A nanobody against a YwbE family protein: a case study in molecular recognition

The target is a YwbE family protein.
Target sequence: MSLEARAGTEPKRSGTEAEAIGSRRSMDGKNRKDIKPGMKVEIILKRDQKTGKLTEGVVKEILTNSSFHPHGIKVRLADGQVGRVARIVG
Starting nanobody, with residues numbered sequentially along the chain: QVQLQESGGGLVQAGGSLRLSCAASGSTFGELIIGWYRQAPGKQRELVAHSLDVGNLYYADSVKGRFTISRDNAKNTVYLQMNSLKPEDTAVYYCNAERDLPDGYDYRYWGQGTQVTVSS

Folding the sequences together gives this model.
Amino acid sequence: MSLEARAGTEPKRSGTEAEAIGSRRSMDGKNRKDIKPGMKVEIILKRDQKTGKLTEGVVKEILTNSSFHPHGIKVRLADGQVGRVARIVG
Amino acid sequence: QVQLQESGGGLVQAGGSLRLSCAASGSTFGELIIGWYRQAPGKQRELVAHSLDVGNLYYADSVKGRFTISRDNAKNTVYLQMNSLKPEDTAVYYCNAERDLPDGYDYRYWGQGTQVTVSS
Repeated sequence: MSLEARAGTEPKRSGTEAEAIGSRRSMDGKNRKDIKPGMKVEIILKRDQKTGKLTEGVVKEILTNSSFHPHGIKVRLADGQVGRVARIVG
Repeated sequence: QVQLQESGGGLVQAGGSLRLSCAASGSTFGELIIGWYRQAPGKQRELVAHSLDVGNLYYADSVKGRFTISRDNAKNTVYLQMNSLKPEDTAVYYCNAERDLPDGYDYRYWGQGTQVTVSS
């Protein structure tokens, strides 16, 4: 977290703070519109939900139909693994 | 098929507390993602609190520090403890369950709702 763009989500604020919060929000993987096939992400597999272990991969398919999920948008990676996005890498 | 039944709503004065319950049947409760949503008259349904499991919780900013979600998997029941209630918390509260399949799409189930009314 070297720069302001990657900090986790926290309180909502005025318009200037909304821009900063919006950047962190777009990287946290909770909004379906921010995730596309081909993007590099870190997910939490179902078996890793207790530990929070992250698995990196490339999105193949989006499995959450709603626009928002509080625990992360569910995706299938190119290697077949399935989990909820914790961070969008690029 | 999962069936959800909410209870615990009612009329309460501002500053008061209520505890909502949601009992689930028809599935192994520990495999469900459970949450509370609310809908005030004329507004869209909004997420209030959500539990992936005991340690992975989410709260809307408007309720942080006042509401606590918890679950008792042995009783197939999830709770919403609502403290320091405000008139703005008046809504129908809905329990939501999601079956989080390890290799498939999410499936969601909704309860019928319980009314919470907070008077000034």
The structures and outcomes described here are all computational predictions; no assay was run to measure binding.

1. The first mutant carried L101E, a swap in the middle of CDR3, the nanobody's third binding loop. It scored level with the starting design, which therefore stayed as the running best. In the starting design, L101 met the target through its backbone, which hydrogen-bonded to the target's K74. The model could not place E101 reliably, so the fate of that bond is unclear. A contact made by the backbone depends less on which side chain is present, which may be why trading a greasy residue for an acidic one mattered so little.

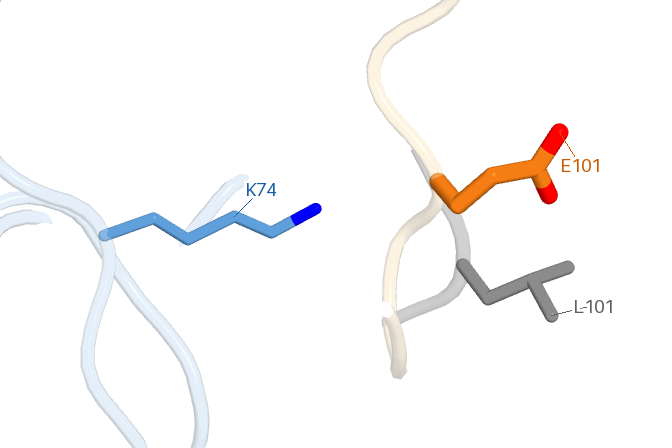
L101E in close-up, with the old side chain in gray, the new one in orange and the target's K74 in blue. Here and below, any dashes link polar atoms that lie close in one sampled model; the text goes by what most predictions agree on, which may be fewer bonds.

2. The next mutant tested R108P, near the end of CDR3. It scored far above the starting design and became the running best. R108 had hydrogen-bonded to the target's S66 and rested against it, whereas P108 made no lasting contact with the target. The contacts therefore do not explain the gain; on their own they would suggest a loss. Proline is a stiff residue and may have steadied the loop, but nothing in the modelled contacts confirms that.

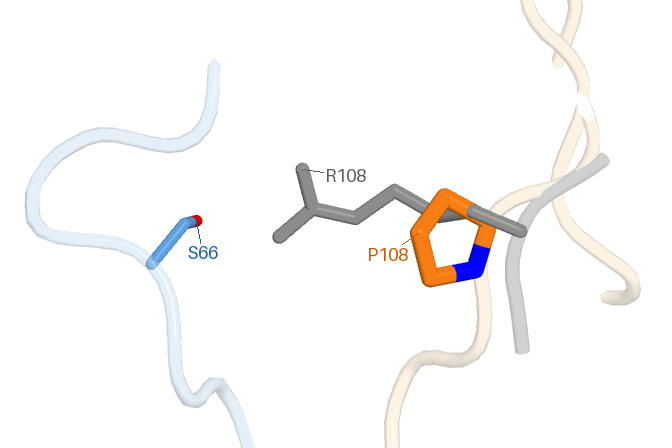
R108P in close-up, with the target's S66.

3. This mutant joined two swaps, H50S in CDR2 and Y105R in CDR3. The modelled interaction got stronger, and the pair was carried forward as the new running best. S50 kept what H50 had: packing against the target's P70 and H71, and a hydrogen bond to H71. At 105, the tyrosine's hydrogen bond to the target's E61 gave way to a salt bridge from arginine, while packing on L63 continued. The binding pose also shifted. The binder's D103 gained a backbone hydrogen bond to the target's R76, and D100 lost contacts with K46, Q49 and R84. A positive charge facing the acidic E61 probably helped, though the two swaps were not tested apart.

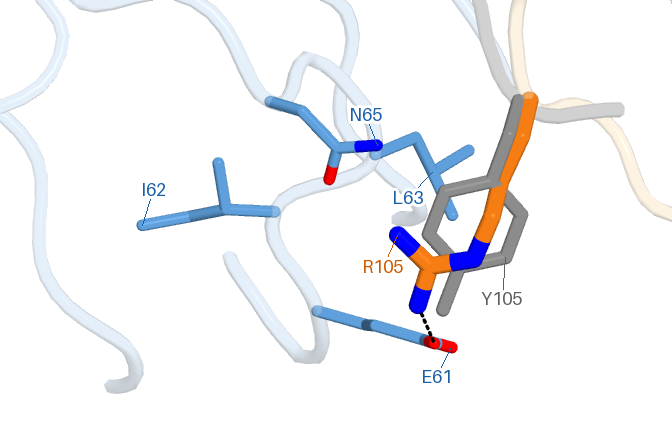
Y105R in close-up, with the target's E61, I62, L63 and N65.

4. Two CDR2 swaps came together here, S50P and Y58N. The mutant scored far below the running best, which was kept. Before the change, S50 packed on the target's P70 and H71 and hydrogen-bonded to H71, while Y58 lay against F68 and P70. The model placed neither new residue reliably, so the new contacts cannot be read. Asparagine is smaller than tyrosine and has no aromatic ring, so it was likely a poor substitute beside F68 and P70. The share of the loss due to P50 is unknown.

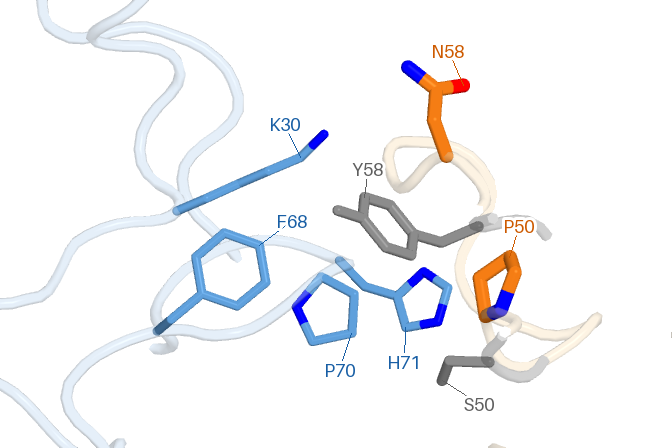
S50P and Y58N in close-up, laid onto the earlier design's pose, with the target's K30, F68, P70 and H71.

5. S51F in CDR2 was paired with R105V in CDR3. This combination was computed to be strongly unfavorable, and the running best did not change. Both S51 and F51 only grazed the target's H71. V105 still packed on L63 but gave up the salt bridge to E61, as an uncharged side chain must. The pose moved as well: the binder's D100 and L101 picked up contacts with the target's K46, R84 and K74, while L52 lost its backbone hydrogen bond to H71. The missing charge at 105 is a plausible cause, but F51 may have contributed.

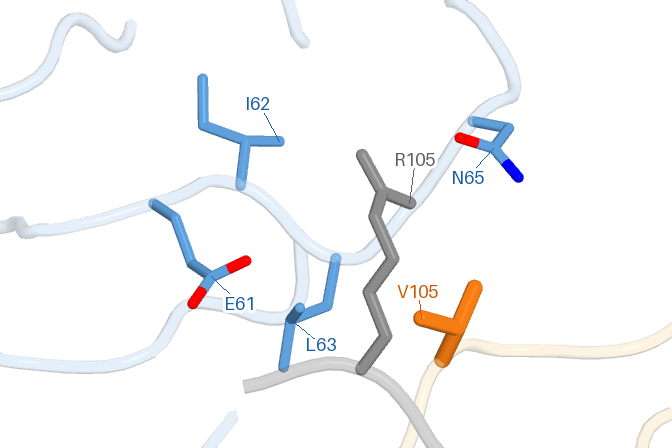
R105V in close-up, with the target's E61, I62, L63 and N65.

6. Here S51N was made alone, in CDR2. The mutant scored below the running best, which stayed in place. Serine and asparagine both touched the target's H71 only lightly, and no other contact was seen to change. The contacts give no reason for the loss. They show only that this position, though at the edge of the interface, was not indifferent to the swap.

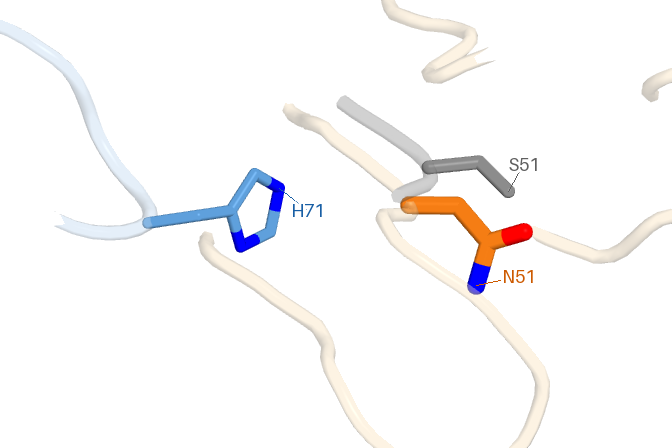
S51N in close-up, with the target's H71.

7. S51N appeared again, now with I33Y in CDR1. The modelled interaction became far weaker, and the running best was retained. I33 had made only slight contact with the target's H69, H71 and R84, whereas Y33 packed firmly on H69, P70 and H71. Meanwhile the binder's S50 lost its packing on P70 and H71, and L52 lost its backbone hydrogen bond to H71. New contacts to R84 and I62 elsewhere did not make up for this. The larger tyrosine may have displaced its neighbors from the same patch. S51N alone had cost less, which hints that Y33 added to the harm.

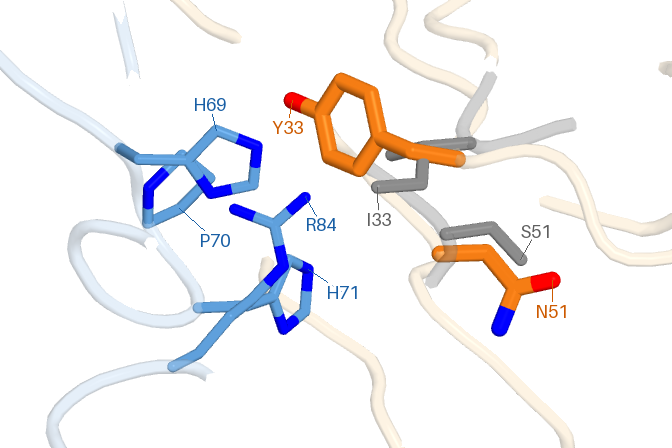
I33Y and S51N in close-up, with the target's H69, P70, H71 and R84.

8. This mutant combined G55D in CDR2 with D100E in CDR3. It scored above the running best and took its place. Neither G55 nor D55 had a lasting contact with the target. E100 kept the salt bridges that D100 had made to the target's K46 and K74. The pose shifted, and the binder's D53 gained a hydrogen bond to Q49. Glutamate carries the same charge as aspartate on a longer side chain, which may suit the two lysines, but the gain cannot be divided between the swaps.

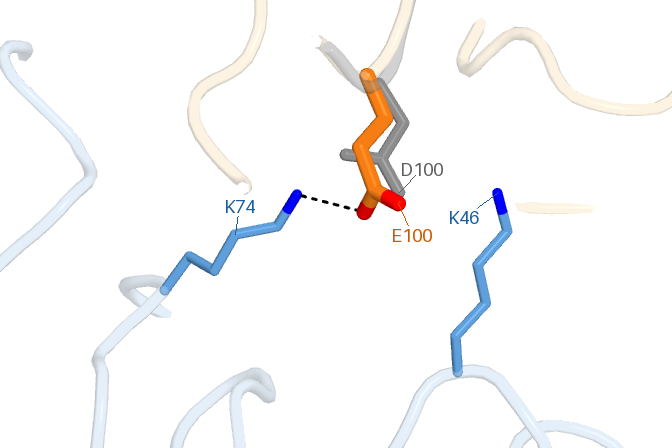
D100E in close-up, with the old binder laid onto the new pose and the target's K46 and K74.

9. Two neighbors in CDR2 were changed, Y58I and Y59K. The result scored below the running best, which was kept. Y58 had packed on the target's F68 and P70; I58 packed on H71 instead. Residue 59 had no lasting contact either before or after. The binder's D53 also lost its hydrogen bond to Q49. Isoleucine is greasy but smaller than tyrosine and not aromatic, which probably made it a weaker partner for this patch.

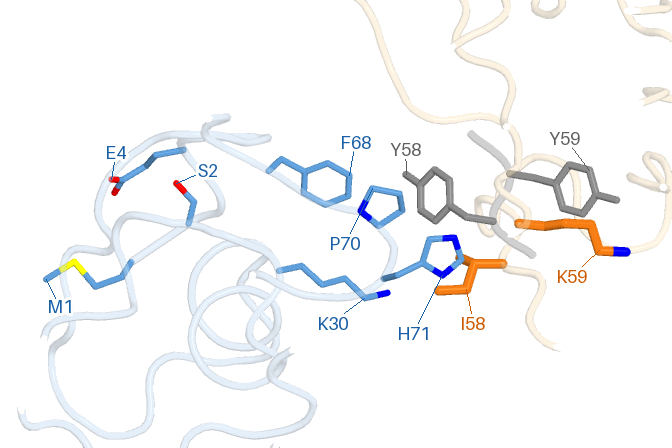
Y58I and Y59K in close-up, with the target's M1, S2, E4, K30, F68, P70 and H71.

10. D53N in CDR2 was joined with D106N in CDR3. The mutant scored about the same as the running best, so no replacement was made. N53 kept the hydrogen bond to the target's Q49. At 106, aspartate's salt bridges to K74 and R84 were replaced by a single kind of contact, a hydrogen bond to K74. Asparagine is close to aspartate in size and still polar, which may explain why the loss of two negative charges was tolerated.

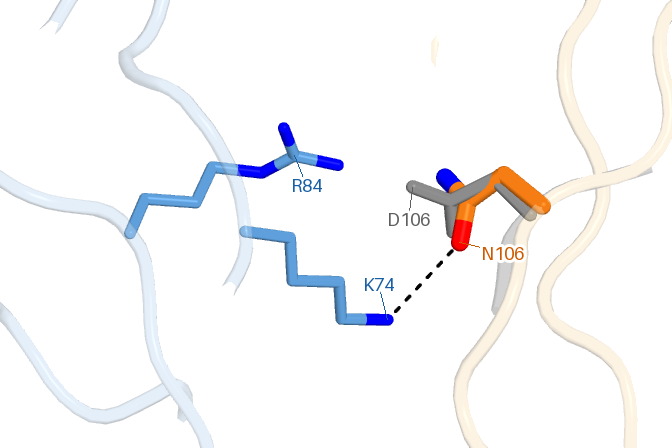
D106N in close-up, with the target's K74 and R84.

11. L52F and Y58Q, both in CDR2, were tried together. The pair was computed to be unfavorable, and the running best stood. F52 preserved L52's packing on the target's Q49 and H71 and its backbone hydrogen bond to H71. Q58 reached K30 with a hydrogen bond and packed on P70 and H71, but no longer on F68. As the pose shifted, the binder's D53 lost its bond to Q49, N56 gained one there, and E100 lost its salt bridge to K46. The exchange of an aromatic residue for a polar one at 58 is the likelier weakness, though F52 is not cleared.

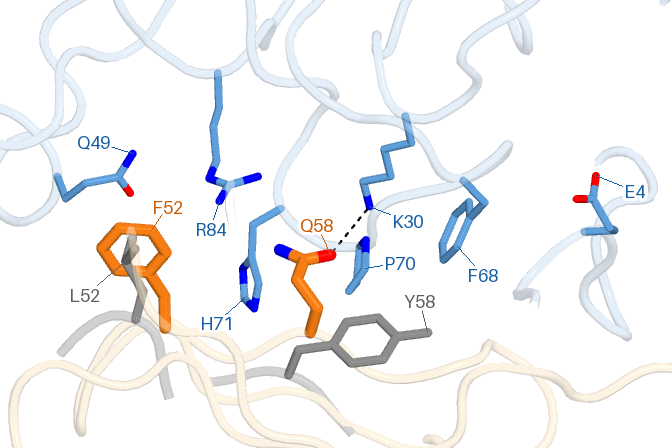
L52F and Y58Q in close-up, with the target's E4, K30, Q49, F68, P70, H71 and R84.

12. Two CDR3 positions returned to their starting residues, E100D and R105Y. The mutant scored below the running best, which remained. D100 gained contacts, bridging to the target's K46, K74 and R84 and hydrogen-bonding to Q49. Y105 still packed on L63 and hydrogen-bonded to E61, but the salt bridge to E61 was gone, as was the side chain's hydrogen bond to the backbone of L63. The binder's D53 lost its bond to Q49 too. Losing the positive charge beside E61 may have outweighed the richer contacts at 100.

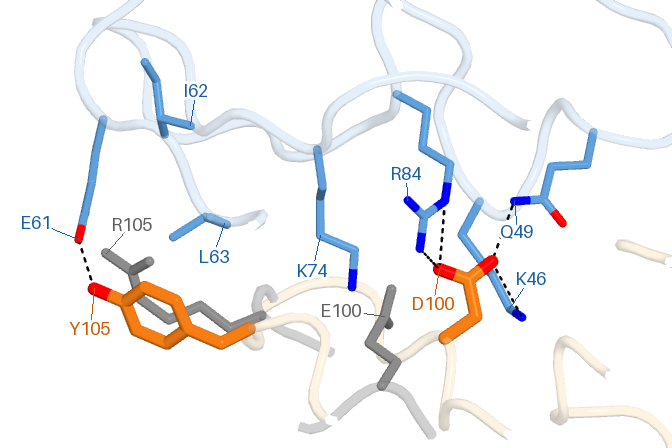
E100D and R105Y in close-up, with the old binder laid onto the new pose and the target's K46, Q49, E61, I62, L63, K74 and R84.

13. I33Q in CDR1 was combined with L52T in CDR2. The modelled interaction got weaker, leaving the running best as it was. Q33 gained a hydrogen bond to the target's H69 and packed on H71. T52 kept its packing on H71 but lost both its contact with Q49 and its backbone hydrogen bond to H71. With a shift in pose, the binder's D53 traded Q49 for a salt bridge to K46, E100 gave up K46, and V54 moved against Q49 and K50. Threonine is smaller than leucine and probably covered less of the surface.

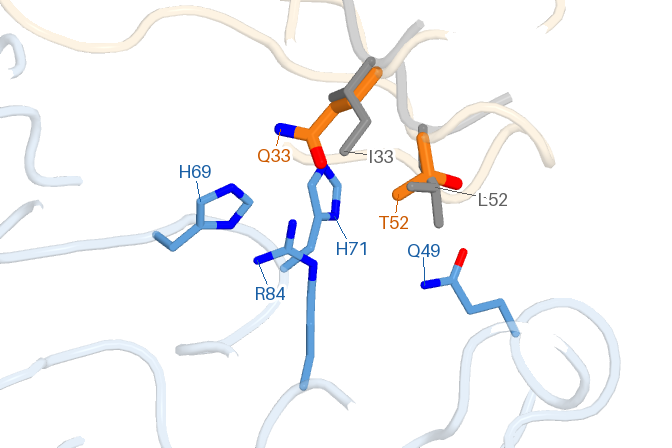
I33Q and L52T in close-up, with the old binder laid onto the new pose and the target's Q49, H69, H71 and R84.

14. This mutant held S50I in CDR2 and D106Q in CDR3. It scored far below the running best, which was not displaced. S50 had packed on the target's P70 and H71 and hydrogen-bonded to H71; D106 had formed salt bridges with K74 and R84. Neither new side chain could be placed with any certainty. Glutamine has no charge with which to keep those salt bridges, and isoleucine's side chain cannot hydrogen-bond, so either swap could have done the damage.

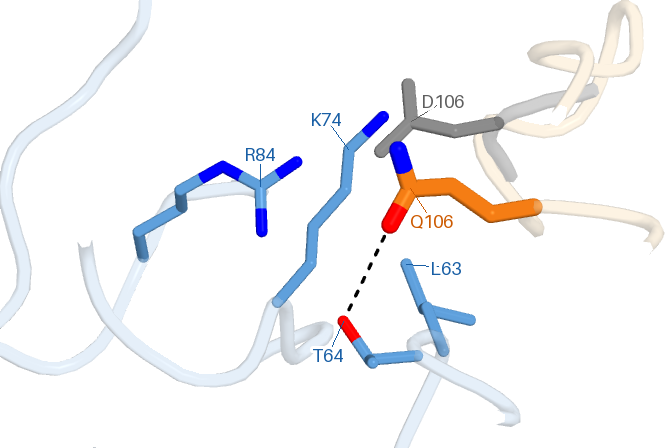
D106Q in close-up, with the target's L63, T64, K74 and R84.

15. D53W in CDR2 came with D106G in CDR3. The combination scored below the running best, and nothing was carried forward. W53 packed on the target's Q49 and K50 but gave up the hydrogen bond to Q49. G106 had no lasting contact, so the salt bridges to K74 and R84 disappeared. The pose shifted, bringing a hydrogen bond from the binder's N56 to H71 and a salt bridge from E98 to R84. Glycine has no side chain to offer a basic partner, which likely accounts for part of the loss.

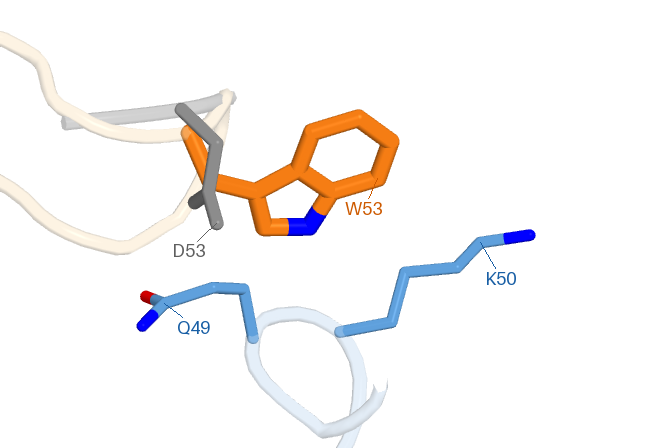
D53W in close-up, with the old binder laid onto the new pose and the target's Q49 and K50.

16. I33D in CDR1 was paired with E98T at the start of CDR3. The mutant was computed to be highly unfavorable, and the running best held. D33 formed a new salt bridge with the target's R84, while T98 lost the hydrogen bond that E98 had made to H69. The pose shifted, and the losses spread: the binder's L47 left F68, and L52 lost both its packing on Q49 and its backbone hydrogen bond to H71. One new charge pair apparently could not pay for so much lost contact.

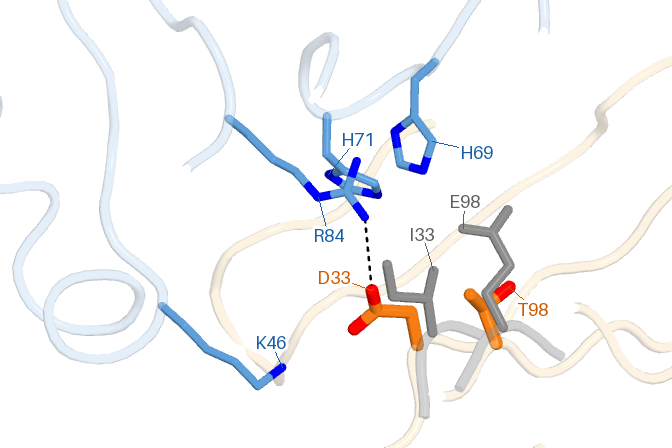
I33D and E98T in close-up, with the target's K46, H69, H71 and R84.

17. D106Y was made alone, in CDR3. It scored far below the running best, which was kept. D106 had held the target's K74 and R84 through salt bridges; Y106 packed on T64 instead. The binder's Y58 gained packing on K30. Tyrosine is both bulky and uncharged, a poor replacement for a small acid between two basic residues, and here no second swap shares the blame.

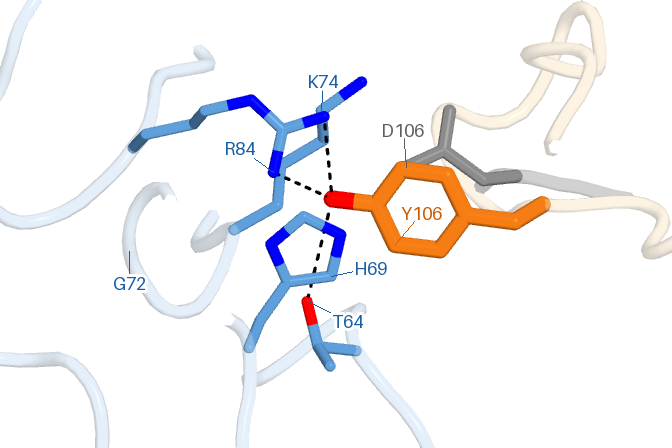
D106Y in close-up, with the target's T64, H69, G72, K74 and R84.

18. L52Q and Y58E, both in CDR2, were changed together. The mutant scored below the running best, which was left unchanged. Q52 kept all of L52's contacts with the target's Q49 and H71. E58 formed a salt bridge with K30 and packed on P70 and H71, but lost F68. The binder's R105 gained a hydrogen bond to the backbone of I62, while D53 lost its bond to Q49. The charge pair with K30 seems not to have replaced what an aromatic residue offered at 58.

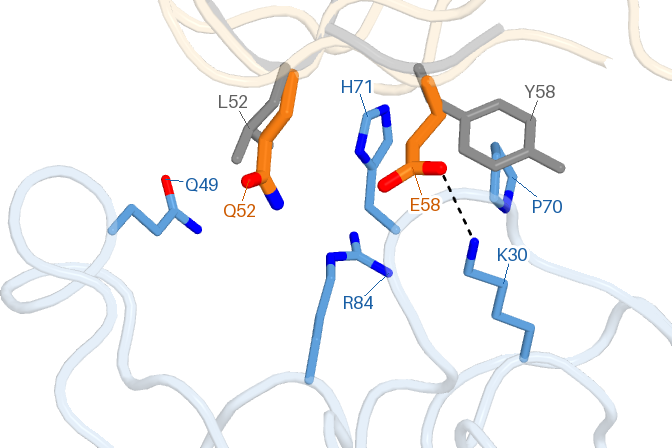
L52Q and Y58E in close-up, with the old binder laid onto the new pose and the target's K30, Q49, P70, H71 and R84.

The best design overall was the eighth mutant, predicted to be far better than the start. It carried H50S, G55D, D100E, Y105R and R108P.
Final nanobody: QVQLQESGGGLVQAGGSLRLSCAASGSTFGELIIGWYRQAPGKQRELVASSLDVDNLYYADSVKGRFTISRDNAKNTVYLQMNSLKPEDTAVYYCNAERELPDGRDYPYWGQGTQVTVSS

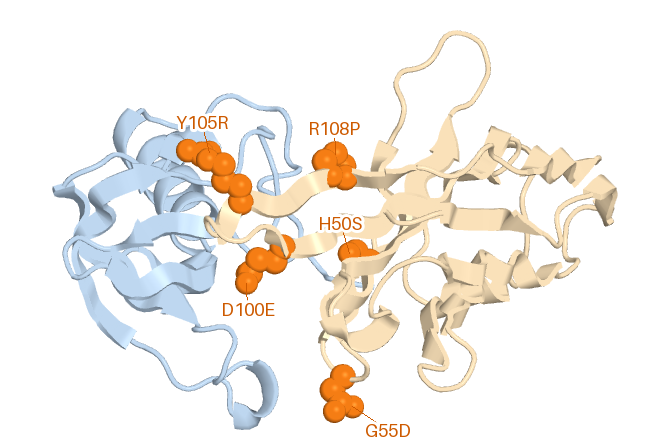
The whole final complex, with the target in pale blue, the binder in pale orange and the side chains that differ from the start as orange spheres.

What this target wants from a binder, as far as the predictions go, is a CDR3 with charges matched to its own and a CDR2 that lies snugly on its F68 to H71 stretch. In CDR3, they favor an acid at 100 facing the target's K46 and K74, with glutamate part of the best design, and arginine at 105 facing E61. Valine and tyrosine at 105 both came out lower, each alongside another swap. Position 106 calls for a small, polar side chain near K74 and R84: aspartate served well and asparagine was tolerated, while tyrosine alone was very costly. Glutamine and glycine also lost, in company. Proline at 108 gave a large predicted gain by itself, for reasons the contacts do not show.

In CDR2, tyrosine at 58 looks worth keeping for F68 and P70. Asparagine, isoleucine, glutamine and glutamate all fared worse there, though never alone. Serine at 50 is a sound choice beside P70 and H71, while proline and isoleucine appeared only in mutants that fell far. Leucine at 52 should probably stay, although its replacements were always tested with other swaps. At 53, a side chain that can hydrogen-bond to Q49 is favored; aspartate and asparagine both did so. Serine at 51 is best left alone, since even asparagine lowered the score.

The predictions advise against adding larger or more polar groups at 33, where tyrosine, glutamine and aspartate all gained contacts in mutants that lost ground, and against removing the glutamate at 98, with the caution that it was tested only once and in a pair. The broader lesson is that a new contact is worth little if it disturbs established ones.